# Side-chain requirements of a minibinder against a bacterial cupin

The starting design is a three-helix, 78-residue minibinder that rests mainly against loops of its target, a bacterial cupin.

Target sequence: MNYEPINLADKFSKFSEHWSPKIIAQMNEYQFKLVKFQGEFVWHNHSDTDEVFIVIHGEMTIHFKDGDAIIKDGEMFIIPKGMEHKTSAQHECQAMLVEIAKTINTGDIVGEKTAIDGIWI

Starting binder sequence: RPITAYELVERIFRYIRENFPDPNQQRGAEMLLLQQLNEAREKGDSEEEAVAVLRKYRSNVRESAEERRARAAARARQ

A model of the two together, with the target as the first chain:
């Protein structure tokens, strides 16, 4: 058994890309990912899965069609499956995303059989 | 003839690349599109149902691009 805890600040120091989640752990079917972002992303939903954002540093907004959730340093929010949402941050936000692990097979759709896996750090 | 899911994915990928300047946002939006379609296929959705999911996502991407451009234009006037 490895008794070394995962240091989040150390993991954040390993990448600088925005909008590019990095997997740092998996517990059962759930992956824990770190993400950095600034600006706004696209409206979307996940029809079958909830997802969790935990703000480690900074502040983010999750926009819904009927309201907003502002998530500050040390806070978390669960986005229920099926809810249209868009994420944004005025300044760089460092957050943890927790969600069910997904494998995407693109072969039938784009003429290429490829399983797209996440990036571990 | 009706558009296929494959043809619609290609059109949405092109739109994303033309309207989102950040390569990581492009990749993220493309991955979300593929994830949407993968979820539809895992549920056993028909071709028509898959196309409907993609049309909804296309609408979301267009709305997001418009909002981004409006915000950028407002910032430039300050």
């Amino acid at each position: 058994m490895n008794y070394e805890p995962i240091n989040l600040a150390d993991k954040f120091s390993k990448f600088s890309e925005h909008w590019s989640p990095k997997i740092i752990a998996q517990m059962n079917e759930y992956q824990f990912k770190l993400v950095k972002f600034q600006g706004e992303f696209v409206w979307h939903n996940h029809s079958d899965t909830d997802e969790v954002f935990i703000v480690i540093h900074g502040e983010m907004t999750i926009h819904f069609k009927d309201g907003d959730a502002i998530i500050k340093d040390g806070e978390m929010f669960i986005i229920p499956k099926g809810m249209e949402h868009k994420t944004s941050a005025q300044h760089e936000c460092q957050a943890m995303l927790v969600e069910i692990a997904k494998t995407i097979n693109t072969g039938d759709i784009v003429g290429e059989k490829t399983a797209i896996d996440g990036i571990w750090i | 003839r009706p558009i296929t899911a494959y043809e619609l994915v290609e059109r949405i990928f092109r739109y994303i690349r033309e309207n989102f300047p950040d390569p990581n946002q492009q990749r993220g939006a493309e991955m979300l599109l593929l994830q949407q379609l993968n979820e539809a296929r895992e549920k056993g959705d028909s071709e028509e149902e898959a196309v409907a999911v993609l049309r909804k996502y296309r609408s979301n991407v267009r709305e997001s691009a418009e909002e981004r451009r409006a915000r950028a234009a407002a910032r430039a006037r300050q």

Binder helix 3 lies along target residues Glu40 to Trp43, with charged side chains reaching target Lys65 and Lys86. Helix 2 runs from target His18 and Trp19, past Phe41 and His44, to the segment from Lys102 to Asp108. Helix 1 touches target Ile109 and Val110.

All structures and binding outcomes here are computed rather than measured. Each mutant is built on, and compared with, the best design so far, called the reference. Edits are always to the binder.

## 1. Glu39Lys/Ser64Arg

When introduced into this binder, Glu39Lys/Ser64Arg greatly impairs predicted binding. Reversing the charge at position 39, in helix 2, removes a salt bridge to target Lys102 and a hydrogen bond to Ser47, although the lysine bonds to target Asn45. In helix 3, Arg64 bonds to the backbone of target Glu40, where serine bonded to that of Trp43. Either the charge reversal or the added bulk could be responsible.

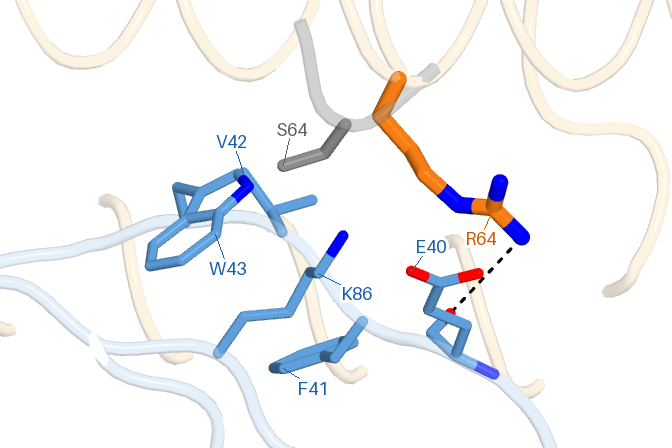
Ser64Arg beside target Glu40 to Trp43 and Lys86, with the old side chain gray, the new one orange and target residues blue. Dashes in these pictures mark polar contacts in a single prediction; only those that persist from model to model count as bonds in the text.

## 2. Leu34Tyr/Glu63Tyr

The computed verdict on Leu34Tyr/Glu63Tyr is a loss. Tyr34, in helix 2, packs against target Ile104, Thr106, Ile109 and Ile116, which leucine only grazed. Tyr63, in helix 3, stays on target Trp43 but cannot reproduce the glutamate's salt bridge to Lys65. That loss may outweigh the added packing.

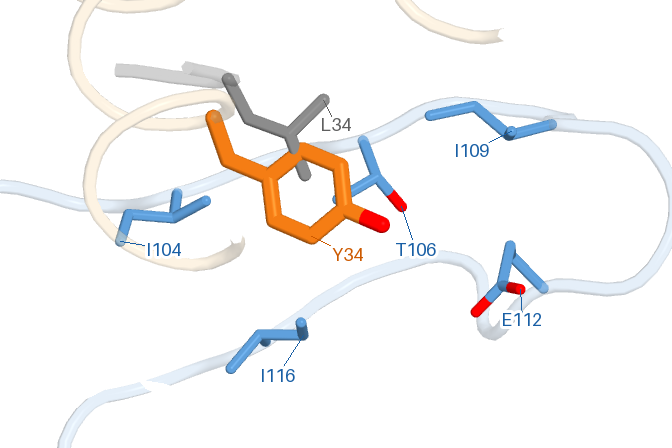
Leu34Tyr with target Ile104, Thr106, Ile109, Glu112 and Ile116.

## 3. Glu67Asn

For predicted binding, Glu67Asn is severely detrimental. Glu67, in helix 3, accepts a hydrogen bond from target Trp43 and pairs with Lys86, despite lying near the like-charged target Glu40. The mutant cannot be placed on the target with confidence, so its contacts are unknown. Asparagine is plausibly too short, and lacks the charge, to serve both partners.

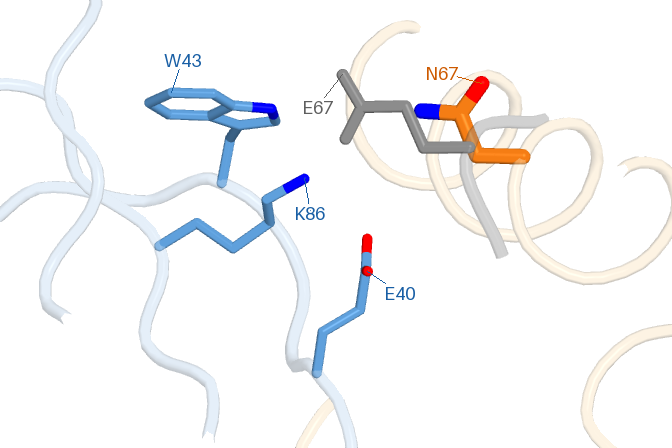
Glu67Asn with target Glu40, Trp43 and Lys86.

## 4. Glu63Gly

In the Glu63Gly mutant, modelled recognition of the target is poorer. Removing the side chain abolishes both the packing on target Trp43 and the salt bridge to Lys65. This single edit suggests that the glutamate matters, although glycine may also loosen helix 3.

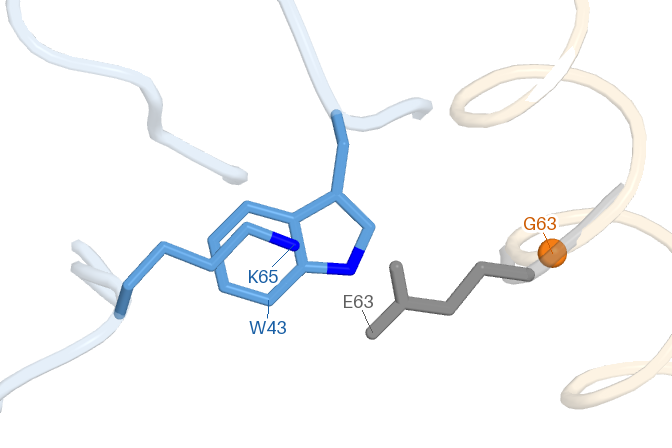
Glu63Gly with target Trp43 and Lys65.

## 5. Gln36Tyr

Introducing Gln36Tyr improves predicted binding. Glutamine and tyrosine at this helix 2 position both hydrogen-bond to the backbone of target Asn45, so the contacts do not explain the gain. The more rigid side chain may hold that bond at a lower entropic cost. This mutant becomes the reference.

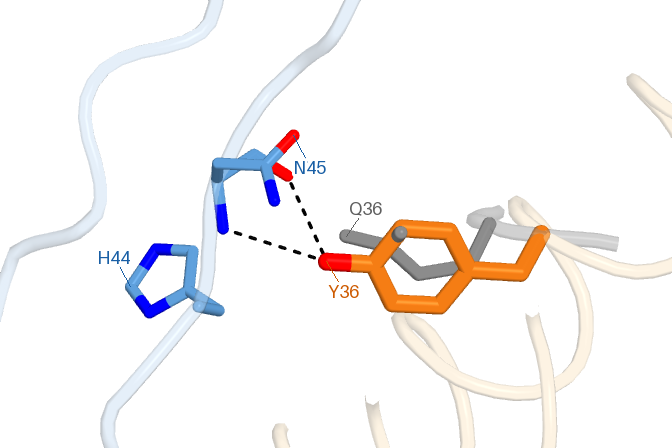
Gln36Tyr with target His44 and Asn45.

## 6. Glu63Ile

Glu63Ile registers as a large computed loss. Isoleucine only brushes target Trp43 and offers no charge to Lys65, while binder Asn24 loses its packing on target Trp19. A branched hydrocarbon appears to be a poor substitute for glutamate, which can lie along the indole ring and still reach the lysine.

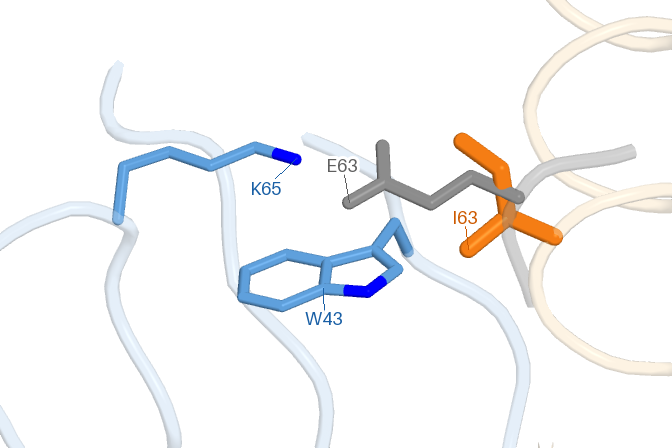
Glu63Ile with target Trp43 and Lys65.

## 7. Tyr6Arg/Gly28Gln

For binding to the target, Tyr6Arg/Gly28Gln is predicted to be beneficial. Arg6, in helix 1, preserves the packing on target Ile109 and adds a hydrogen bond to the backbone of Asp108, as suits a long side chain with a polar tip. In helix 2, Gln28 packs on target Pro21 and Phe41, where glycine scarcely reached Phe41. Either edit may contribute, and both join Tyr36 in the new reference.

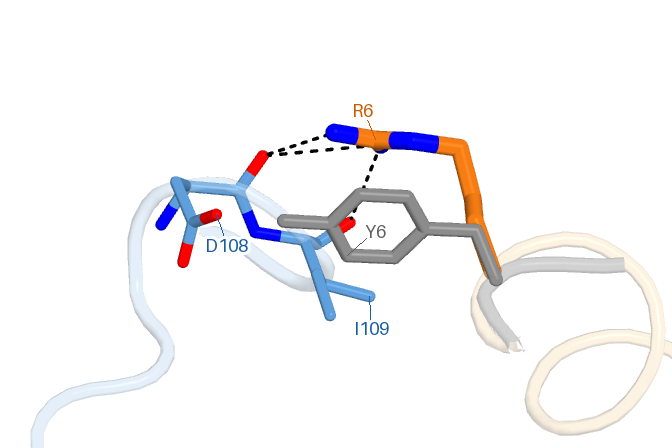
Tyr6Arg with target Asp108 and Ile109.

## 8. Asp22Asn/Asn60Phe

The Asp22Asn/Asn60Phe mutant is expected to recognize the target less well. Asn22, in the loop before helix 2, makes fuller contact with target Trp19 than aspartate did. Phe60, in helix 3, packs on target Trp43, His44 and Glu84 but gives up the asparagine's hydrogen bond to Glu84. Placing a nonpolar ring against that carboxylate is one possible cost.

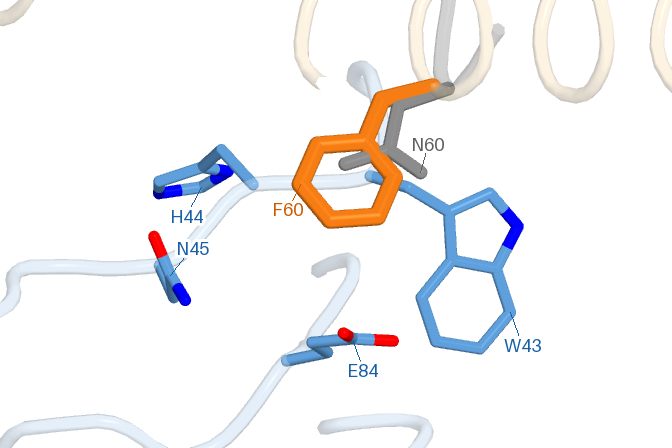
Asn60Phe with target Trp43, His44, Asn45 and Glu84.

## 9. Gln28Asn

When introduced into the reference, Gln28Asn has essentially no effect on predicted binding. The shorter amide keeps target Phe41 and trades packing on Pro21 for a hydrogen bond to the backbone of Trp19. The two arrangements seem equivalent, and Gln28 is retained.

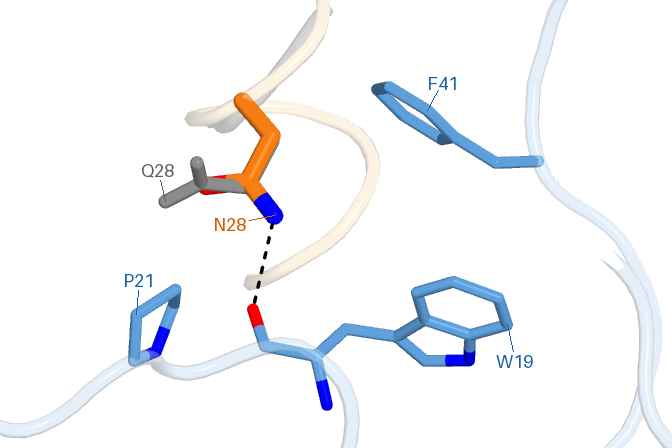
Gln28Asn with target Trp19, Pro21 and Phe41.

## 10. Leu37Tyr/Lys56Arg

For Leu37Tyr/Lys56Arg, the prediction is a loss. Tyr37, in helix 2, packs on target Ile109 as leucine does. Arg56, in helix 3, has no consistent partner, whereas lysine lightly touched target Glu84. These small differences do not explain the result.

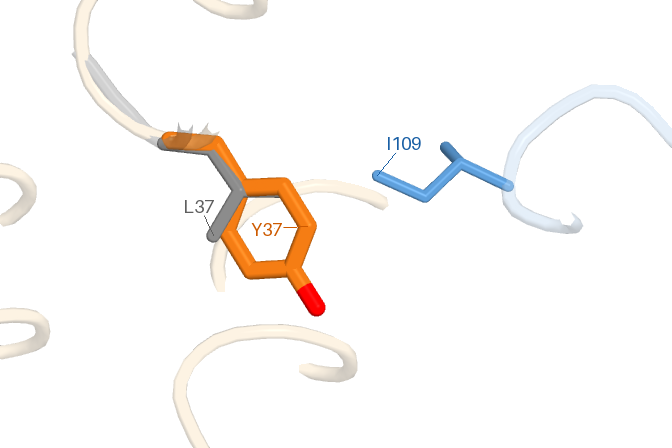
Leu37Tyr with target Ile109.

## 11. Arg71Phe

Arg71Phe is detrimental to computed binding. Arg71, late in helix 3, lies against target Glu40 and forms a salt bridge with it, whereas phenylalanine makes no lasting contact. Binder Arg68 also loses its hydrogen bond to the Glu40 backbone, so this end of the helix appears less well anchored.

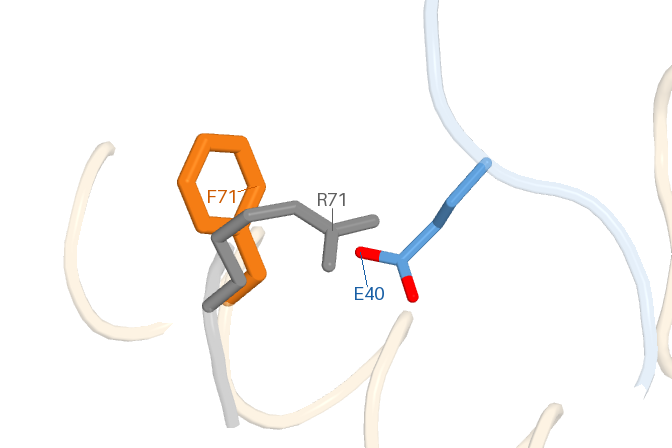
Arg71Phe with target Glu40.

## 12. Asn60Arg/Glu63Phe

In the Asn60Arg/Glu63Phe mutant, predicted recognition is much poorer. Arg60 replaces the hydrogen bond to target Glu84 with a salt bridge and extends its packing to His44. Phe63 remains on target Trp43 but forfeits the pairing with Lys65. This agrees with the earlier edits at position 63, although the bulky arginine may share the blame.

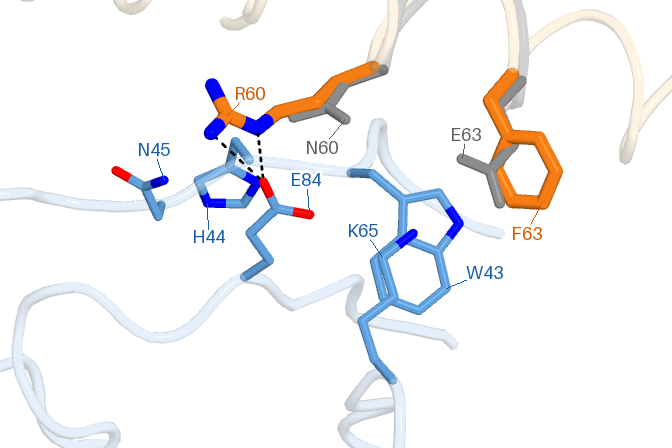
Asn60Arg/Glu63Phe with target Trp43, His44, Asn45, Lys65 and Glu84.

## 13. Glu67Phe

Placed in this binder, Glu67Phe impairs modelled binding. The ring packs on target Glu40 and removes the like-charge pairing, but the bonds to Trp43 and Lys86 disappear. Binder Glu63 also loses target Trp43 and Lys65, and binder Ser64 loses its hydrogen bond. Glu67 therefore seems to support a wider network along helix 3.

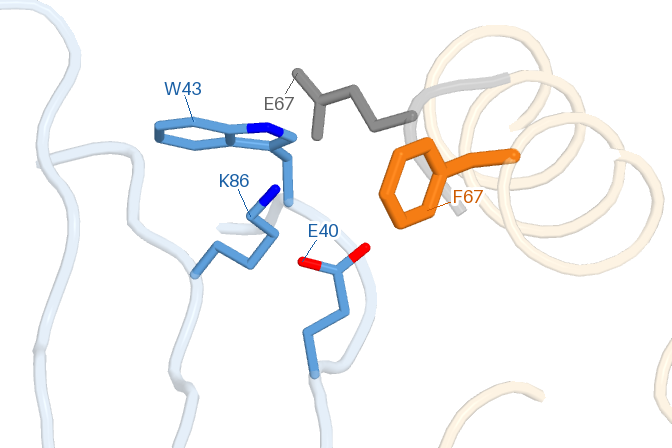
Glu67Phe with target Glu40, Trp43 and Lys86.

## 14. Arg41His

The computed verdict on Arg41His is neutral. The arginine, in helix 2, forms a salt bridge with target Asp108, while histidine has no stable target contact. This ion pair apparently contributes little, perhaps because water competes for both charges. The reference keeps Arg41.

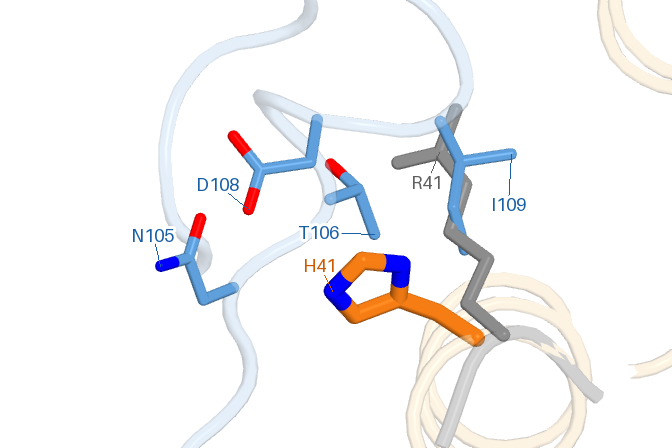
Arg41His with target Asn105, Thr106, Asp108 and Ile109.

## 15. Leu37Ala

For predicted binding, Leu37Ala is strongly detrimental. Alanine no longer reaches target Ile109, and the binder shifts on the target. Binder Phe20, Asn24 and Gln25 lose contacts with target Val42, His18 and Trp19, respectively, while other helix 2 residues settle on target Trp19 and Pro21. The leucine's hydrophobic bulk probably helps set the orientation of the binder.

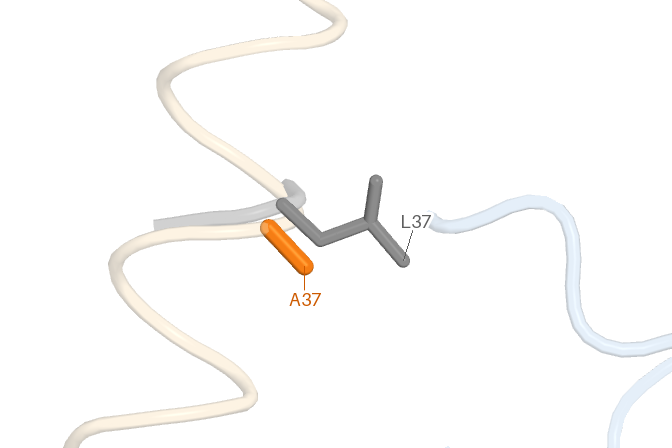
Leu37Ala, with the old binder laid onto the new pose and no target residue close enough to be drawn.

## 16. Leu37Ile/Asn60His

With Leu37Ile/Asn60His, modelled recognition is far poorer. Ile37 keeps target Ile109 and adds Thr106, while His60 preserves both the packing on target Trp43 and the hydrogen bond to Glu84. Binder Arg68 loses its bond to the target Glu40 backbone, but the contacts hardly account for so large a decline. Side-chain shape may matter at either position.

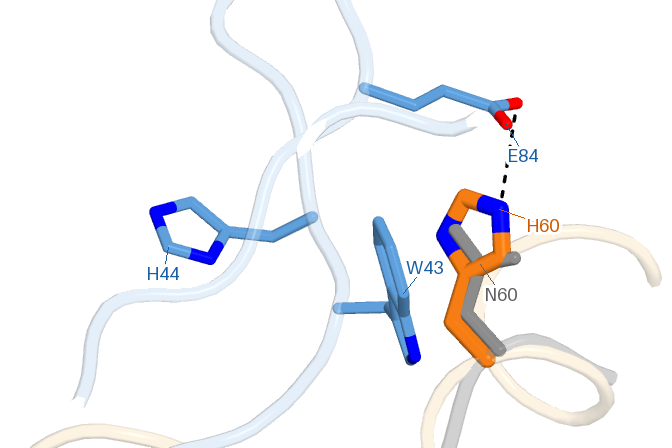
Asn60His with target Trp43, His44 and Glu84.

## 17. Tyr57Trp/Arg71Lys

Introduced together, Tyr57Trp/Arg71Lys weaken predicted binding. Trp57, in helix 3, packs on target His44, where tyrosine only skimmed Val42 to His44. Lys71 maintains the salt bridge to target Glu40 but not the packing. Arginine's broad, flat guanidinium group may fit better here, though the tryptophan could equally be at fault.

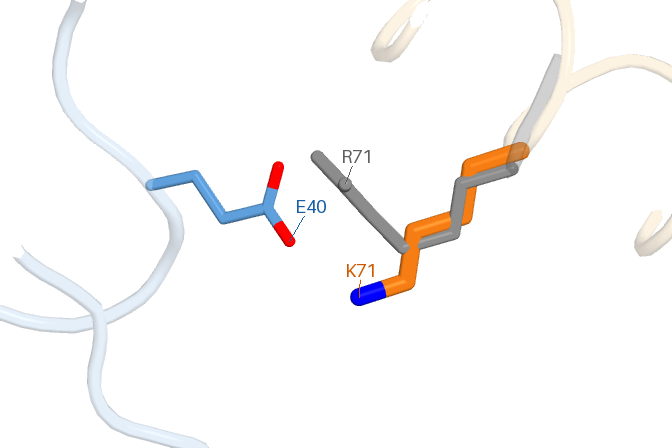
Arg71Lys with target Glu40.

## 18. Arg68Phe

Arg68Phe comes out as a computed loss. In helix 3, it exchanges a hydrogen bond to the backbone of target Glu40 for packing on Glu40 and Phe41. Even with a new salt bridge between binder Arg17 and target Glu112, the ring does not appear to make up for the missing donor.

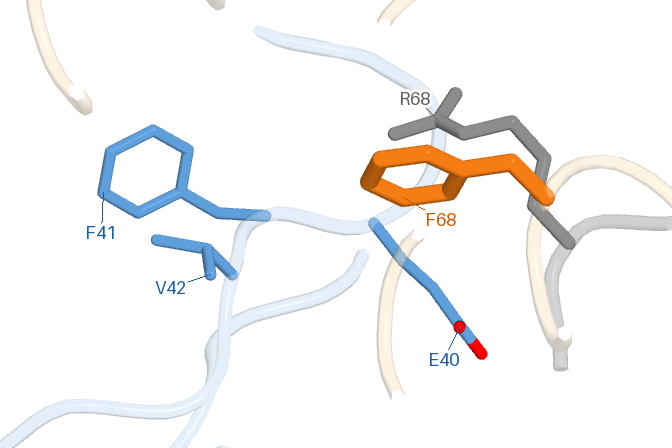
Arg68Phe with target Glu40, Phe41 and Val42.

## 19. Ala29Gly/Arg41Lys

Ala29Gly/Arg41Lys is predicted to be highly detrimental to binding. Position 29 makes only marginal contact with target Phe41 before and after, while Lys41 trades the salt bridge to target Asp108 for a hydrogen bond to the Asn105 backbone. Since Arg41His lost that bridge harmlessly, destabilization of helix 2 by glycine is a plausible but unconfirmed cause.

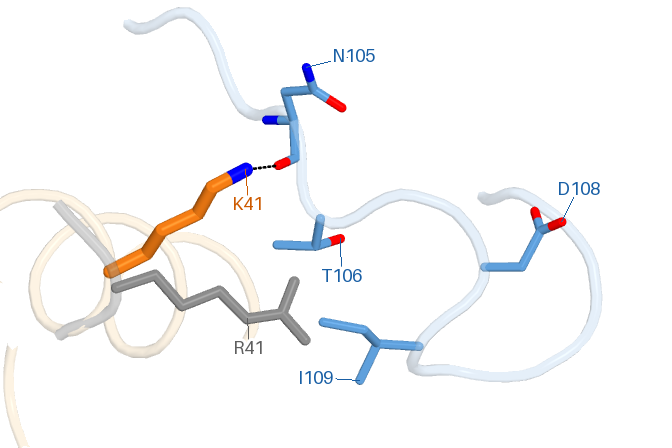
Arg41Lys with target Asn105, Thr106, Asp108 and Ile109.

## The final design and what the target favors

The best design overall is Tyr6Arg/Gly28Gln/Gln36Tyr. Its predicted binding is far better than that of the starting design, and its interface is modelled with confidence.

Final binder sequence: RPITARELVERIFRYIRENFPDPNQQRQAEMLLLQYLNEAREKGDSEEEAVAVLRKYRSNVRESAEERRARAAARARQ

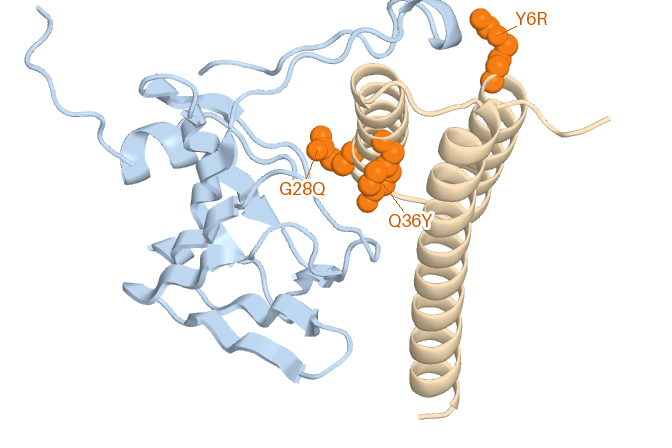
The final complex, with the target pale blue, the binder pale orange and the side chains that differ from the start as orange spheres.

Along helix 3, the predictions favor a polar, charge-matched face. Glutamates at binder positions 63 and 67 engage target Trp43 while pairing with Lys65 and Lys86, and arginines at 68 and 71 hold target Glu40. Asn60, Ser64 and, in helix 2, Glu39 are also worth keeping, although they were changed only alongside other edits.

In helix 2, the predictions favor leucine at position 37 against target Ile109 and tyrosine at 36 beside target Asn45. Arg6 near target Asp108 and Gln28 on target Phe41 are supported as a pair. Position 28 also accepts asparagine, and position 41 tolerates histidine.

The models argue against shrinking binder Leu37, removing the charges at 63 and 67, replacing the polar contacts of helix 3 with aromatic packing and, more tentatively, introducing glycine into helices. On this surface, they favor added packing only where the hydrogen bonds and salt bridges around target Glu40 and Trp43 are preserved.